# An antibody Fv against a LytTR domain

The surface this antibody covers combines an exposed strand, a hydrophobic patch and a scattering of charged and polar side chains on nearby helices and loops. It belongs to a LytTR family transcriptional regulator DNA-binding domain-containing protein from Brochothrix thermosphacta. All structures and outcomes here are computed predictions, untested by experiment.

Target sequence: MSKKIRLPCENILYFEKKRRLVIITTLHEVFSPYLTTTEVLKQLDTSFIQIHRSYIINSRYVINSGNNKVTVTDSHEEIINLPIGRTFQQSVKQKLRRL

Starting design: VH: EVQLVESGGGLVQPGGSLRLSCAASGFTFSDAWMNWVRQAPGKGLEWVGEIKTKAKDYTTHYAESVKGRFTISRDDSKNSLYLQMNSLKTEDTAVYYCARGNQPYISLGGVPDDDYPWGQGTTVTVSS VL: DIVMTQTPLSLSVTPGQPASISCKSSQSLGNGYVPTQLNWVLQKPGQSPQRLIYEVSNRDSGVPDRFSGSGSGTDFTLKISRVEAEDVGVYYCMQSLNLITFGQGTKLEIK

Computed backbone of the complex, before any changes:
Amino acid sequence: MSKKIRLPCENILYFEKKRRLVIITTLHEVFSPYLTTTEVLKQLDTSFIQIHRSYIINSRYVINSGNNKVTVTDSHEEIINLPIGRTFQQSVKQKLRRL
Amino acid sequence: EVQLVESGGGLVQPGGSLRLSCAASGFTFSDAWMNWVRQAPGKGLEWVGEIKTKAKDYTTHYAESVKGRFTISRDDSKNSLYLQMNSLKTEDTAVYYCARGNQPYISLGGVPDDDYPWGQGTTVTVSS
Amino acid sequence: DIVMTQTPLSLSVTPGQPASISCKSSQSLGNGYVPTQLNWVLQKPGQSPQRLIYEVSNRDSGVPDRFSGSGSGTDFTLKISRVEAEDVGVYYCMQSLNLITFGQGTKLEIK
């Protein structure tokens, strides 16, 4: 019997869909539950932005964005570059400008 | 074991000021939204206000009855929550509790987290 | 701001009999994807409040299984299958979806 894990959304940097798993990278550790991207998005507020069919980022941790990538970082100066999918480029540009 | 211990209550005249403290232990205080709740003698529970985390820029919200008079702050390095009460009125007489706030989260399977105790509270009496 | 309305405001129950408390919110507390943020709190005479039920139906540690919570959307219920003398006190429903608001409280007494 495993314990229910509550991950504060504000501690989450980004999600990565990897086959049957969603990799959840947080400020402290990484989780790999069996979830779909749809199930994840339904639990998130508007500070989370899908940038790729496989990536959802927390806009709170974005330090830079270009046309093809978003850069996120944690409080420990780890830098993570994530691709923006072609079909997501316009929506990402609009959503990040408003933030 | 999660513990919350309120302190700083006492007698104060109307118009006076008082500062309450809440010492937290047994959880990662800096990751938690925190609240003040009060209970006037013989009355129900009343939410006073909240303070969020550094990730939410320490944003605060207050009940209308205390807005402009009360200020919530926190010191994450000391695991401490504070309530500065100014311009006190007799209707502010109550037992004051601090409590962990509920915040947006993702739930991953397993047995639910059930460690959300209340402290004993600290009594504030505003009287001539 | 979400208003929580409890009924009844007072209950007088013979020991061993069931009790039921209703709580209605002015807005839906759930969307079906995240846990519904509806809690039940008991304050026994002379004591601090203690949480009994969180996320509608989950009992906190040490809470007897005669306590059960149910409901969805705007309508929630706390049931005690067999009231005991130690159950006296004031029961509050509490939403924590948007800030925190409490119901008015329901005083449970033994007759």

Numbering runs sequentially along each chain. Antibody residues are marked VH or VL, and unmarked residues belong to the target. At the outset, CDR-H3 runs along the target's strand, making backbone hydrogen bonds with Ile5, Leu7 and Cys9, while CDR-H1 and CDR-H2 gather around Glu10.

## The polar patch around Glu10 and Asn11

Problem 1. Compare the VH K56H variant with the starting design: which is predicted to bind more tightly?

Solution. The starting design. Its CDR-H2 lysine rests against Glu10, whereas the histidine variant cannot be placed with confidence. A rigid ring may fit poorly here, but there are no reliable contacts to confirm that.

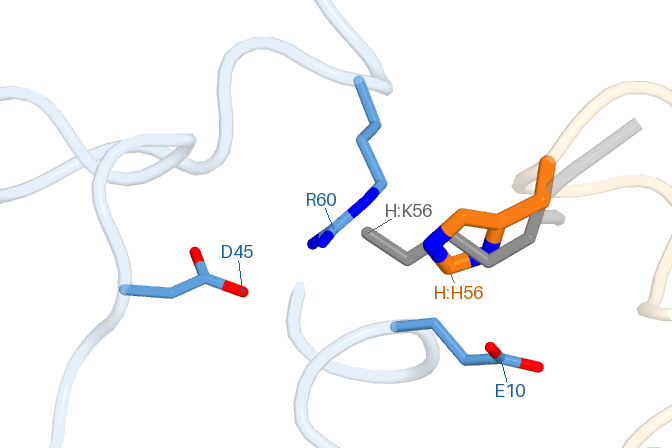
VH K56H near Glu10 and Arg60, with the old side chain in gray, the new one in orange and target residues in blue. Dashes in these pictures mark polar contacts in a single prediction; the text goes by what most predictions agree on, which may be fewer bonds.

Problem 2. Which way does predicted affinity move with VH D31N?

Solution. Sharply downward. The CDR-H1 aspartate hydrogen-bonds to Asn11 and His28, and with asparagine no dependable binding arrangement emerges. The two side chains are similar in size, which suggests that the charge or the paired acceptor oxygens matter.

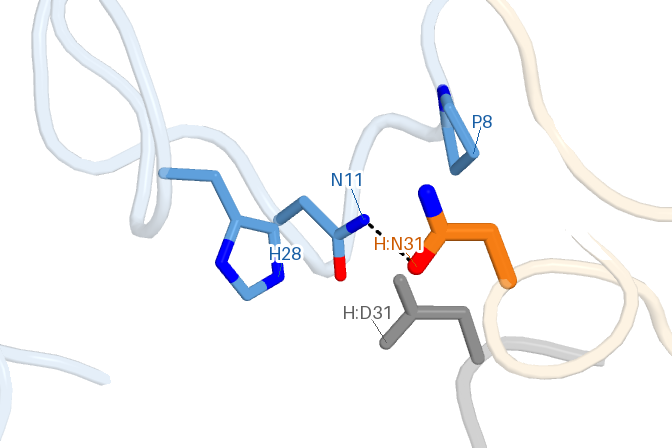
VH D31N beside Pro8, Asn11 and His28.

Problem 3. How do VH A55P and VH V111D together affect modelled recognition of the target?

Solution. Recognition improves, and this variant becomes the working design. In CDR-H2, proline keeps alanine's contact with Glu10 and its backbone hydrogen bond to Arg60, and VH Trp33 now lies against Glu10 too. In CDR-H3, aspartate gives up valine's contact with Met1 and backbone bonds to Ser2 and Lys4, and only grazes Lys4. VH Leu108 also loses contact with Leu7, and VH Pro112 with Lys4. Proline may steady its loop enough to outweigh these losses, but the step does not separate the two mutations.

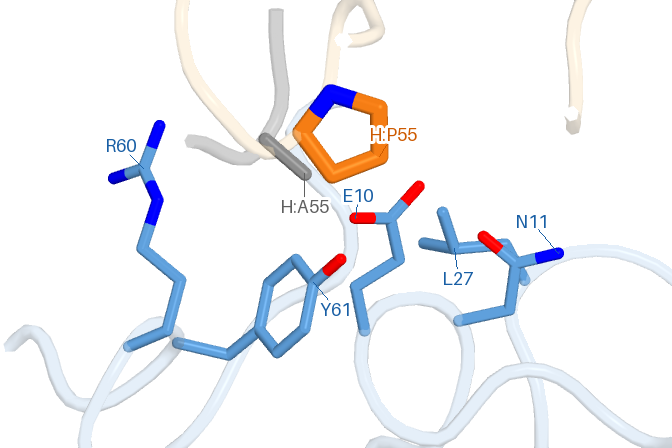
VH A55P near Glu10, Leu27 and Arg60.

## CDR-H3 and the neighbouring loops

Problem 4. Which is expected to bind more tightly, the VH L108F variant or the working design?

Solution. Neither; they look equivalent, so leucine stays. Both residues bond to the backbone of Ile5 and touch Phe31 and Pro33. The ring also reaches against Ile5, Leu7, Ile24 and Leu35, so wider contact need not mean a better design.

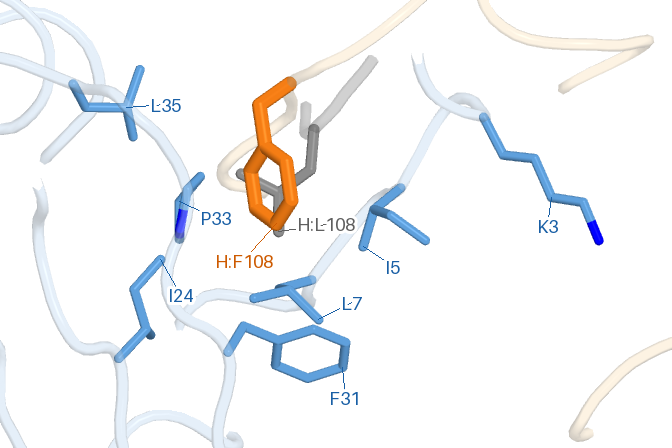
VH L108F among Ile5, Leu7, Ile24, Phe31 and Pro33.

Problem 5. Where does predicted affinity go with VH D31Q and VH Y116F?

Solution. Far down. The longer, neutral glutamine loses the hydrogen bonds to Asn11 and His28. In CDR-H3, phenylalanine loses tyrosine's hydrogen bond and packing with Arg6. VH Gln103 gains contact with Arg6, while VH Trp33 stops packing against Glu10. Either mutation could be responsible, though step 2 already shows that VH position 31 is sensitive.

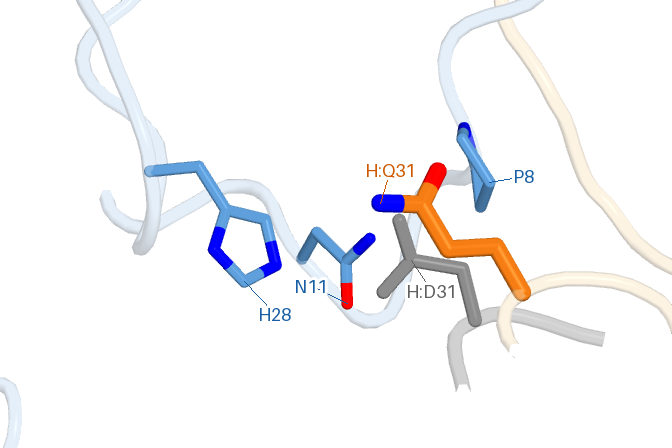
VH D31Q beside Pro8, Asn11 and His28.

Problem 6. What do VH A32S and VH I106F do to modelled recognition?

Solution. It improves, and both are carried forward. VH position 32, in CDR-H1, has no stable target contact before or after. At VH position 106, phenylalanine retains isoleucine's backbone bond with Leu7 and its contacts with Phe15, Gln43 and Leu44, and adds Ile12, Ile24, Leu35 and Val40. Better filling of this hydrophobic pocket is the likely explanation, although the serine may contribute indirectly.

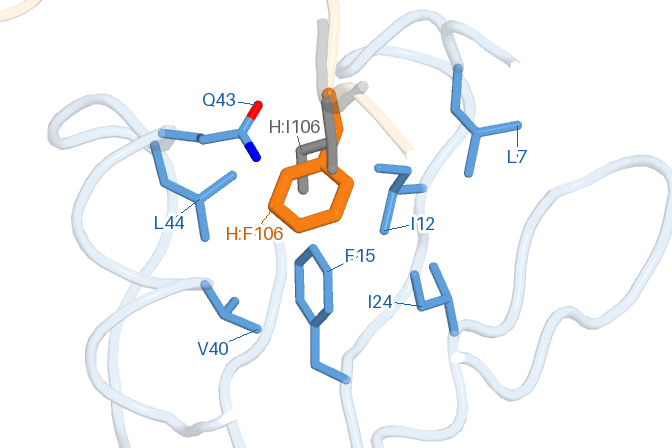
VH I106F among Ile12, Phe15, Ile24, Val40 and Leu44.

Problem 7. Set VH K56S against the working design: which has the tighter predicted binding?

Solution. The serine variant, which becomes the working design. Where lysine leans on Glu10, serine donates a hydrogen bond to it. The salt bridge from VH Asp57 to Arg60 disappears, so a compact hydroxyl beside the carboxylate seems to be worth that price.

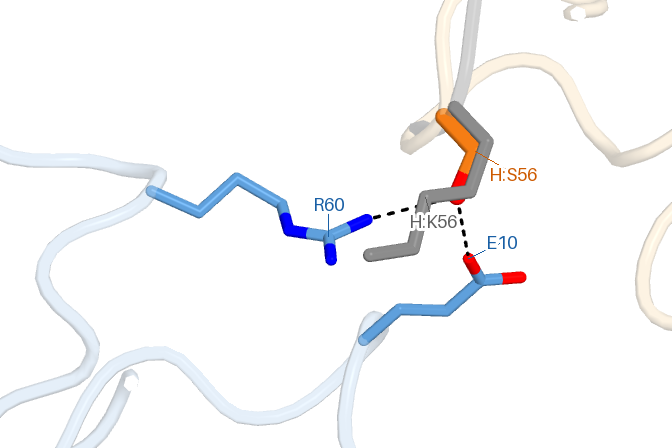
VH K56S with Glu10 and Arg60.

## Along the target strand

Problem 8. In which direction do VH Q103L and VH L108I move predicted affinity?

Solution. Steeply downward. At VH position 103, leucine presses against Pro8 and Glu10, which glutamine only brushes. At VH position 108, isoleucine keeps the backbone bond but trades packing against Ile5 for Ile24. VH Trp33 also loses its packing with Glu10. A nonpolar group crowding the carboxylate could be costly, as could branching next to the paired backbone.

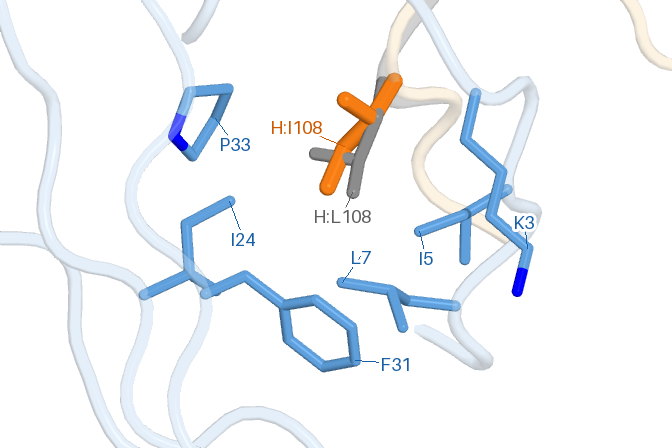
VH L108I among Ile5, Leu7, Ile24, Phe31 and Pro33.

Problem 9. How does modelled recognition respond to VH P104T and VH D111N?

Solution. It suffers greatly. Threonine preserves proline's backbone bond and packing with Cys9, and asparagine loses only a faint contact with Lys4. The contacts do not explain so large a drop; perhaps proline's ring holds CDR-H3 in shape.

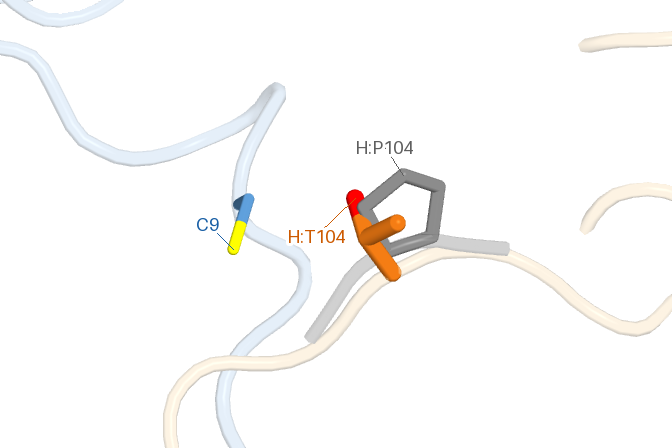
VH P104T beside Cys9.

Problem 10. Which should bind more tightly in the predictions, the working design or a variant with VH P104W and VH G110S?

Solution. The working design, by a wide margin. Tryptophan also keeps the Cys9 contacts. Serine skims Ser2 and Lys4 where glycine has no lasting contact, and VH Leu108 slips off Leu7. Proline and glycine both have unusual backbone preferences, so either replacement might disturb the loop.

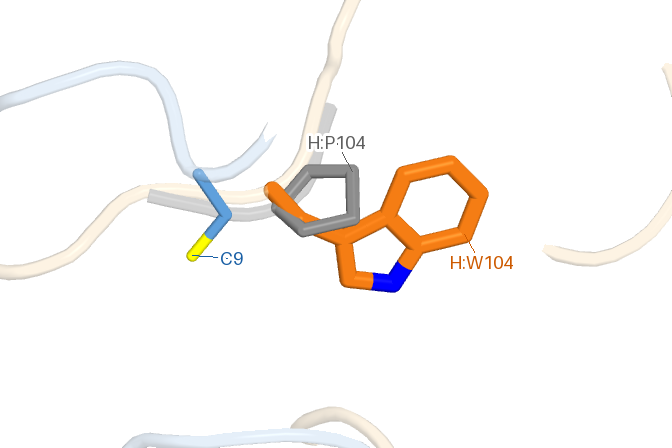
VH P104W beside Cys9.

Problem 11. Which way does computed affinity shift with VH Y105W and VL Y33F?

Solution. It stays about where it is, and neither mutation is kept. Tryptophan covers Arg6 and Leu7 as tyrosine does and adds Pro8, while VH Arg100 comes close to the like-charged Arg6. In CDR-L1, either ring scarcely meets Lys42. These effects may be small, or they may cancel.

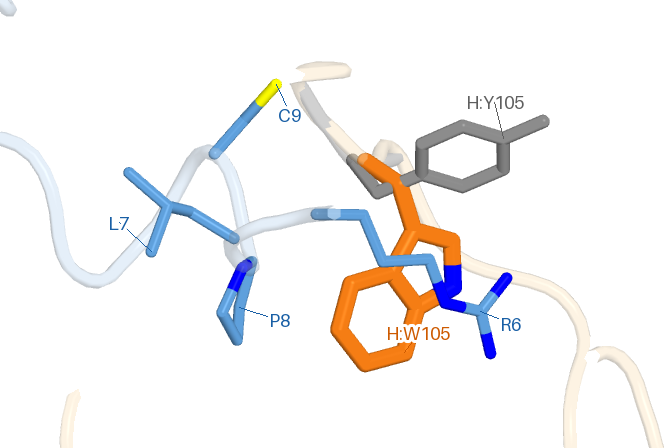
VH Y105W along Arg6, Leu7 and Pro8.

## The hydrophobic pocket and the charged margins

Problem 12. What becomes of modelled recognition with VH S56V and VH F106I?

Solution. It deteriorates badly. Valine cannot make serine's hydrogen bond to Glu10 and rests on Arg60 instead. VH Trp33 loses its packing with Glu10, and VH Pro55 its bond to Arg60. Isoleucine picks up Cys9 but no longer reaches Ile24, Leu35 or Val40. Both regions lose contacts, so the cost cannot be assigned to one.

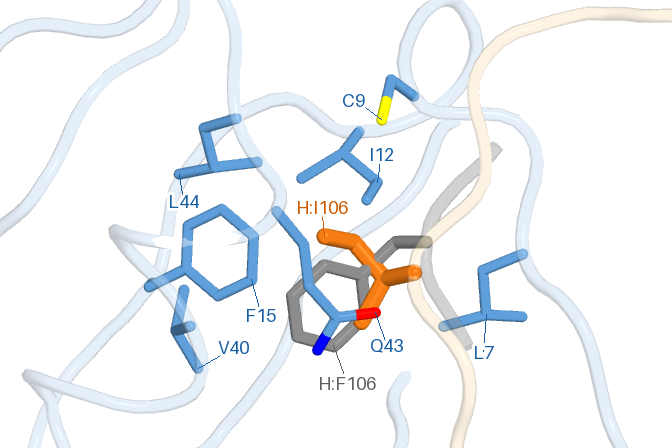
VH F106I among Cys9, Ile12, Phe15, Val40 and Leu44.

Problem 13. Compare a variant carrying VH P55W and VH G109D with the working design: which is predicted to hold the target more tightly?

Solution. The working design. Tryptophan matches proline's contacts with Glu10, Leu27 and Arg60. Aspartate turns glycine's glancing contact with Lys4 into a salt bridge, VH Gly110 gains backbone bonds with Lys3 and Lys4, and VH Pro112 meets Lys3. These gains leave the decline unexplained, though replacing a proline and a glycine may again carry a conformational cost.

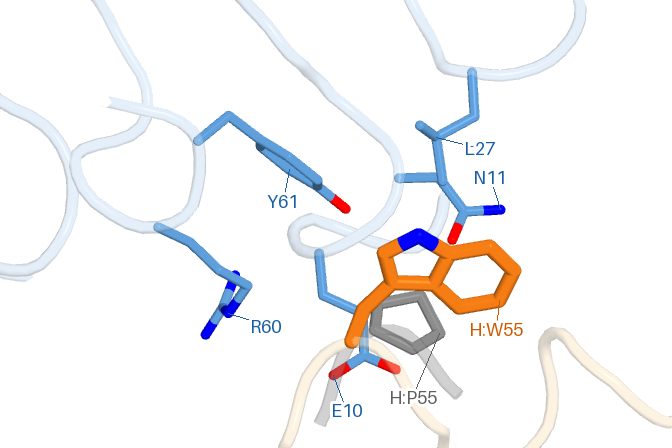
VH P55W near Glu10, Leu27 and Arg60.

Problem 14. Where does VH S56N take predicted affinity?

Solution. Downward. Asparagine still hydrogen-bonds to Glu10, and VH Gly109 gains a backbone bond with Ile5. A hydrogen bond alone therefore seems insufficient. Since serine also outperforms lysine, which outperforms histidine, the site probably favors a small donor with a particular geometry.

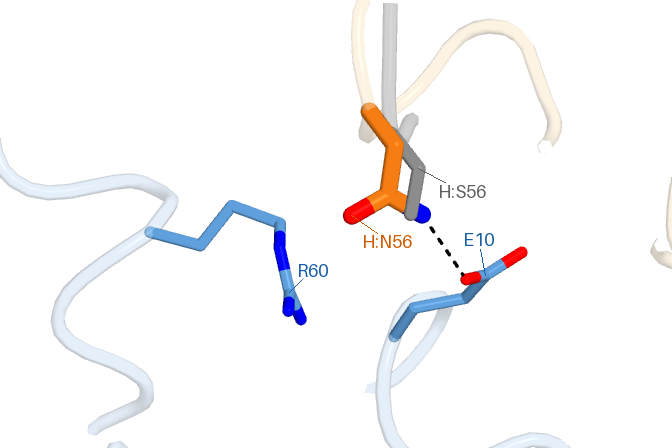
VH S56N with Glu10 and Arg60.

Problem 15. What is the effect of VH P104W with VH F106I on modelled recognition?

Solution. Recognition suffers severely. In the working design, proline sits against Cys9 and phenylalanine fills the pocket, but the variant yields no trustworthy placement to compare. Each mutation also appears in an earlier unfavorable pair, which casts suspicion on both without isolating either.

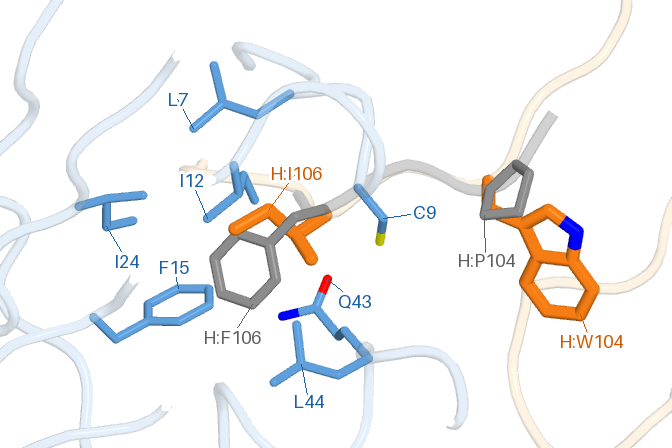
VH P104W and VH F106I near Leu7, Cys9, Phe15 and Leu44.

Problem 16. Which has the tighter expected binding, the VH Y116F variant or the working design?

Solution. They come out about even, and tyrosine stays. In this design it only grazes Arg6, so little is lost when phenylalanine makes no stable contact. This points toward VH D31Q as the trouble in step 5, with the caveat that the tyrosine there has a hydrogen bond to lose.

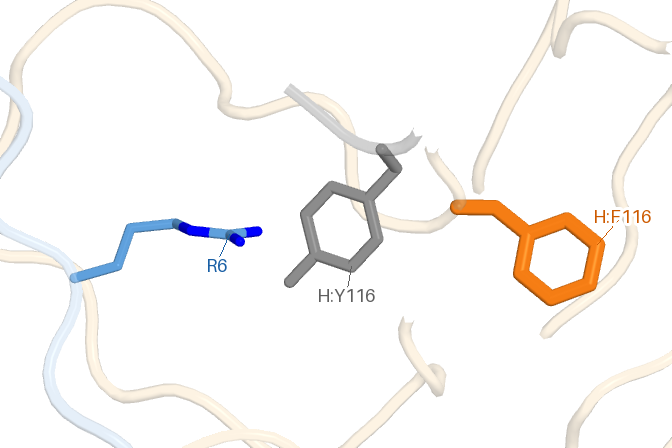
VH Y116F near Arg6.

## The whole interface

The best design is the one from step 7, carrying VH A32S, A55P, K56S, I106F and V111D with VL unchanged. It is predicted to be far better than the start, and its interface is modelled with confidence.

Final design: VH: EVQLVESGGGLVQPGGSLRLSCAASGFTFSDSWMNWVRQAPGKGLEWVGEIKTKPSDYTTHYAESVKGRFTISRDDSKNSLYLQMNSLKTEDTAVYYCARGNQPYFSLGGDPDDDYPWGQGTTVTVSS VL: DIVMTQTPLSLSVTPGQPASISCKSSQSLGNGYVPTQLNWVLQKPGQSPQRLIYEVSNRDSGVPDRFSGSGSGTDFTLKISRVEAEDVGVYYCMQSLNLITFGQGTKLEIK

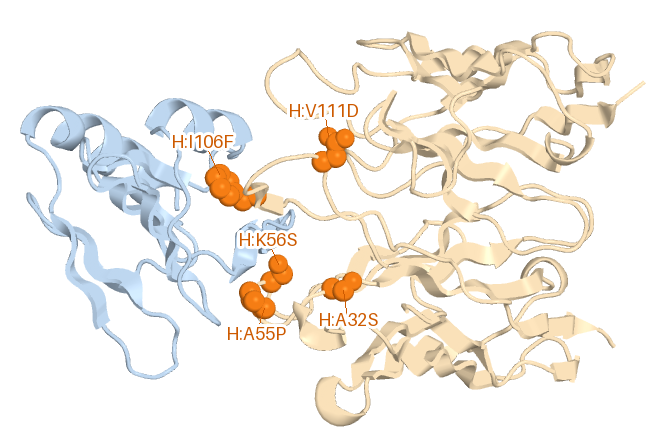
The final complex, with the target in pale blue, the antibody in pale orange and side chains that differ from the start as orange spheres.

The predictions favor a CDR-H3 that pairs its backbone with Cys9, Leu7 and Ile5 through VH positions 104, 106 and 108. The preferred designs have proline at the first and a pocket-filling phenylalanine at the second, though the evidence for both comes from paired mutations. At VH position 108, leucine and phenylalanine serve equally well, and VH position 105 appears to accept tyrosine or tryptophan over Arg6 and Leu7.

On the polar patch, they favor aspartate at VH position 31 facing Asn11 and His28, and hydrogen-bond donors around Glu10: VH Trp33, VH Thr53 and a small serine at VH position 56, with VH Pro55 alongside.

They argue against amides at VH position 31 and bulkier residues at VH position 56. Less certainly, they discourage leucine at VH position 103 combined with isoleucine at VH position 108, and replacing the loop prolines and glycines tested here. Extra contacts toward the target's N terminus, even a salt bridge, are no guarantee of tighter predicted binding.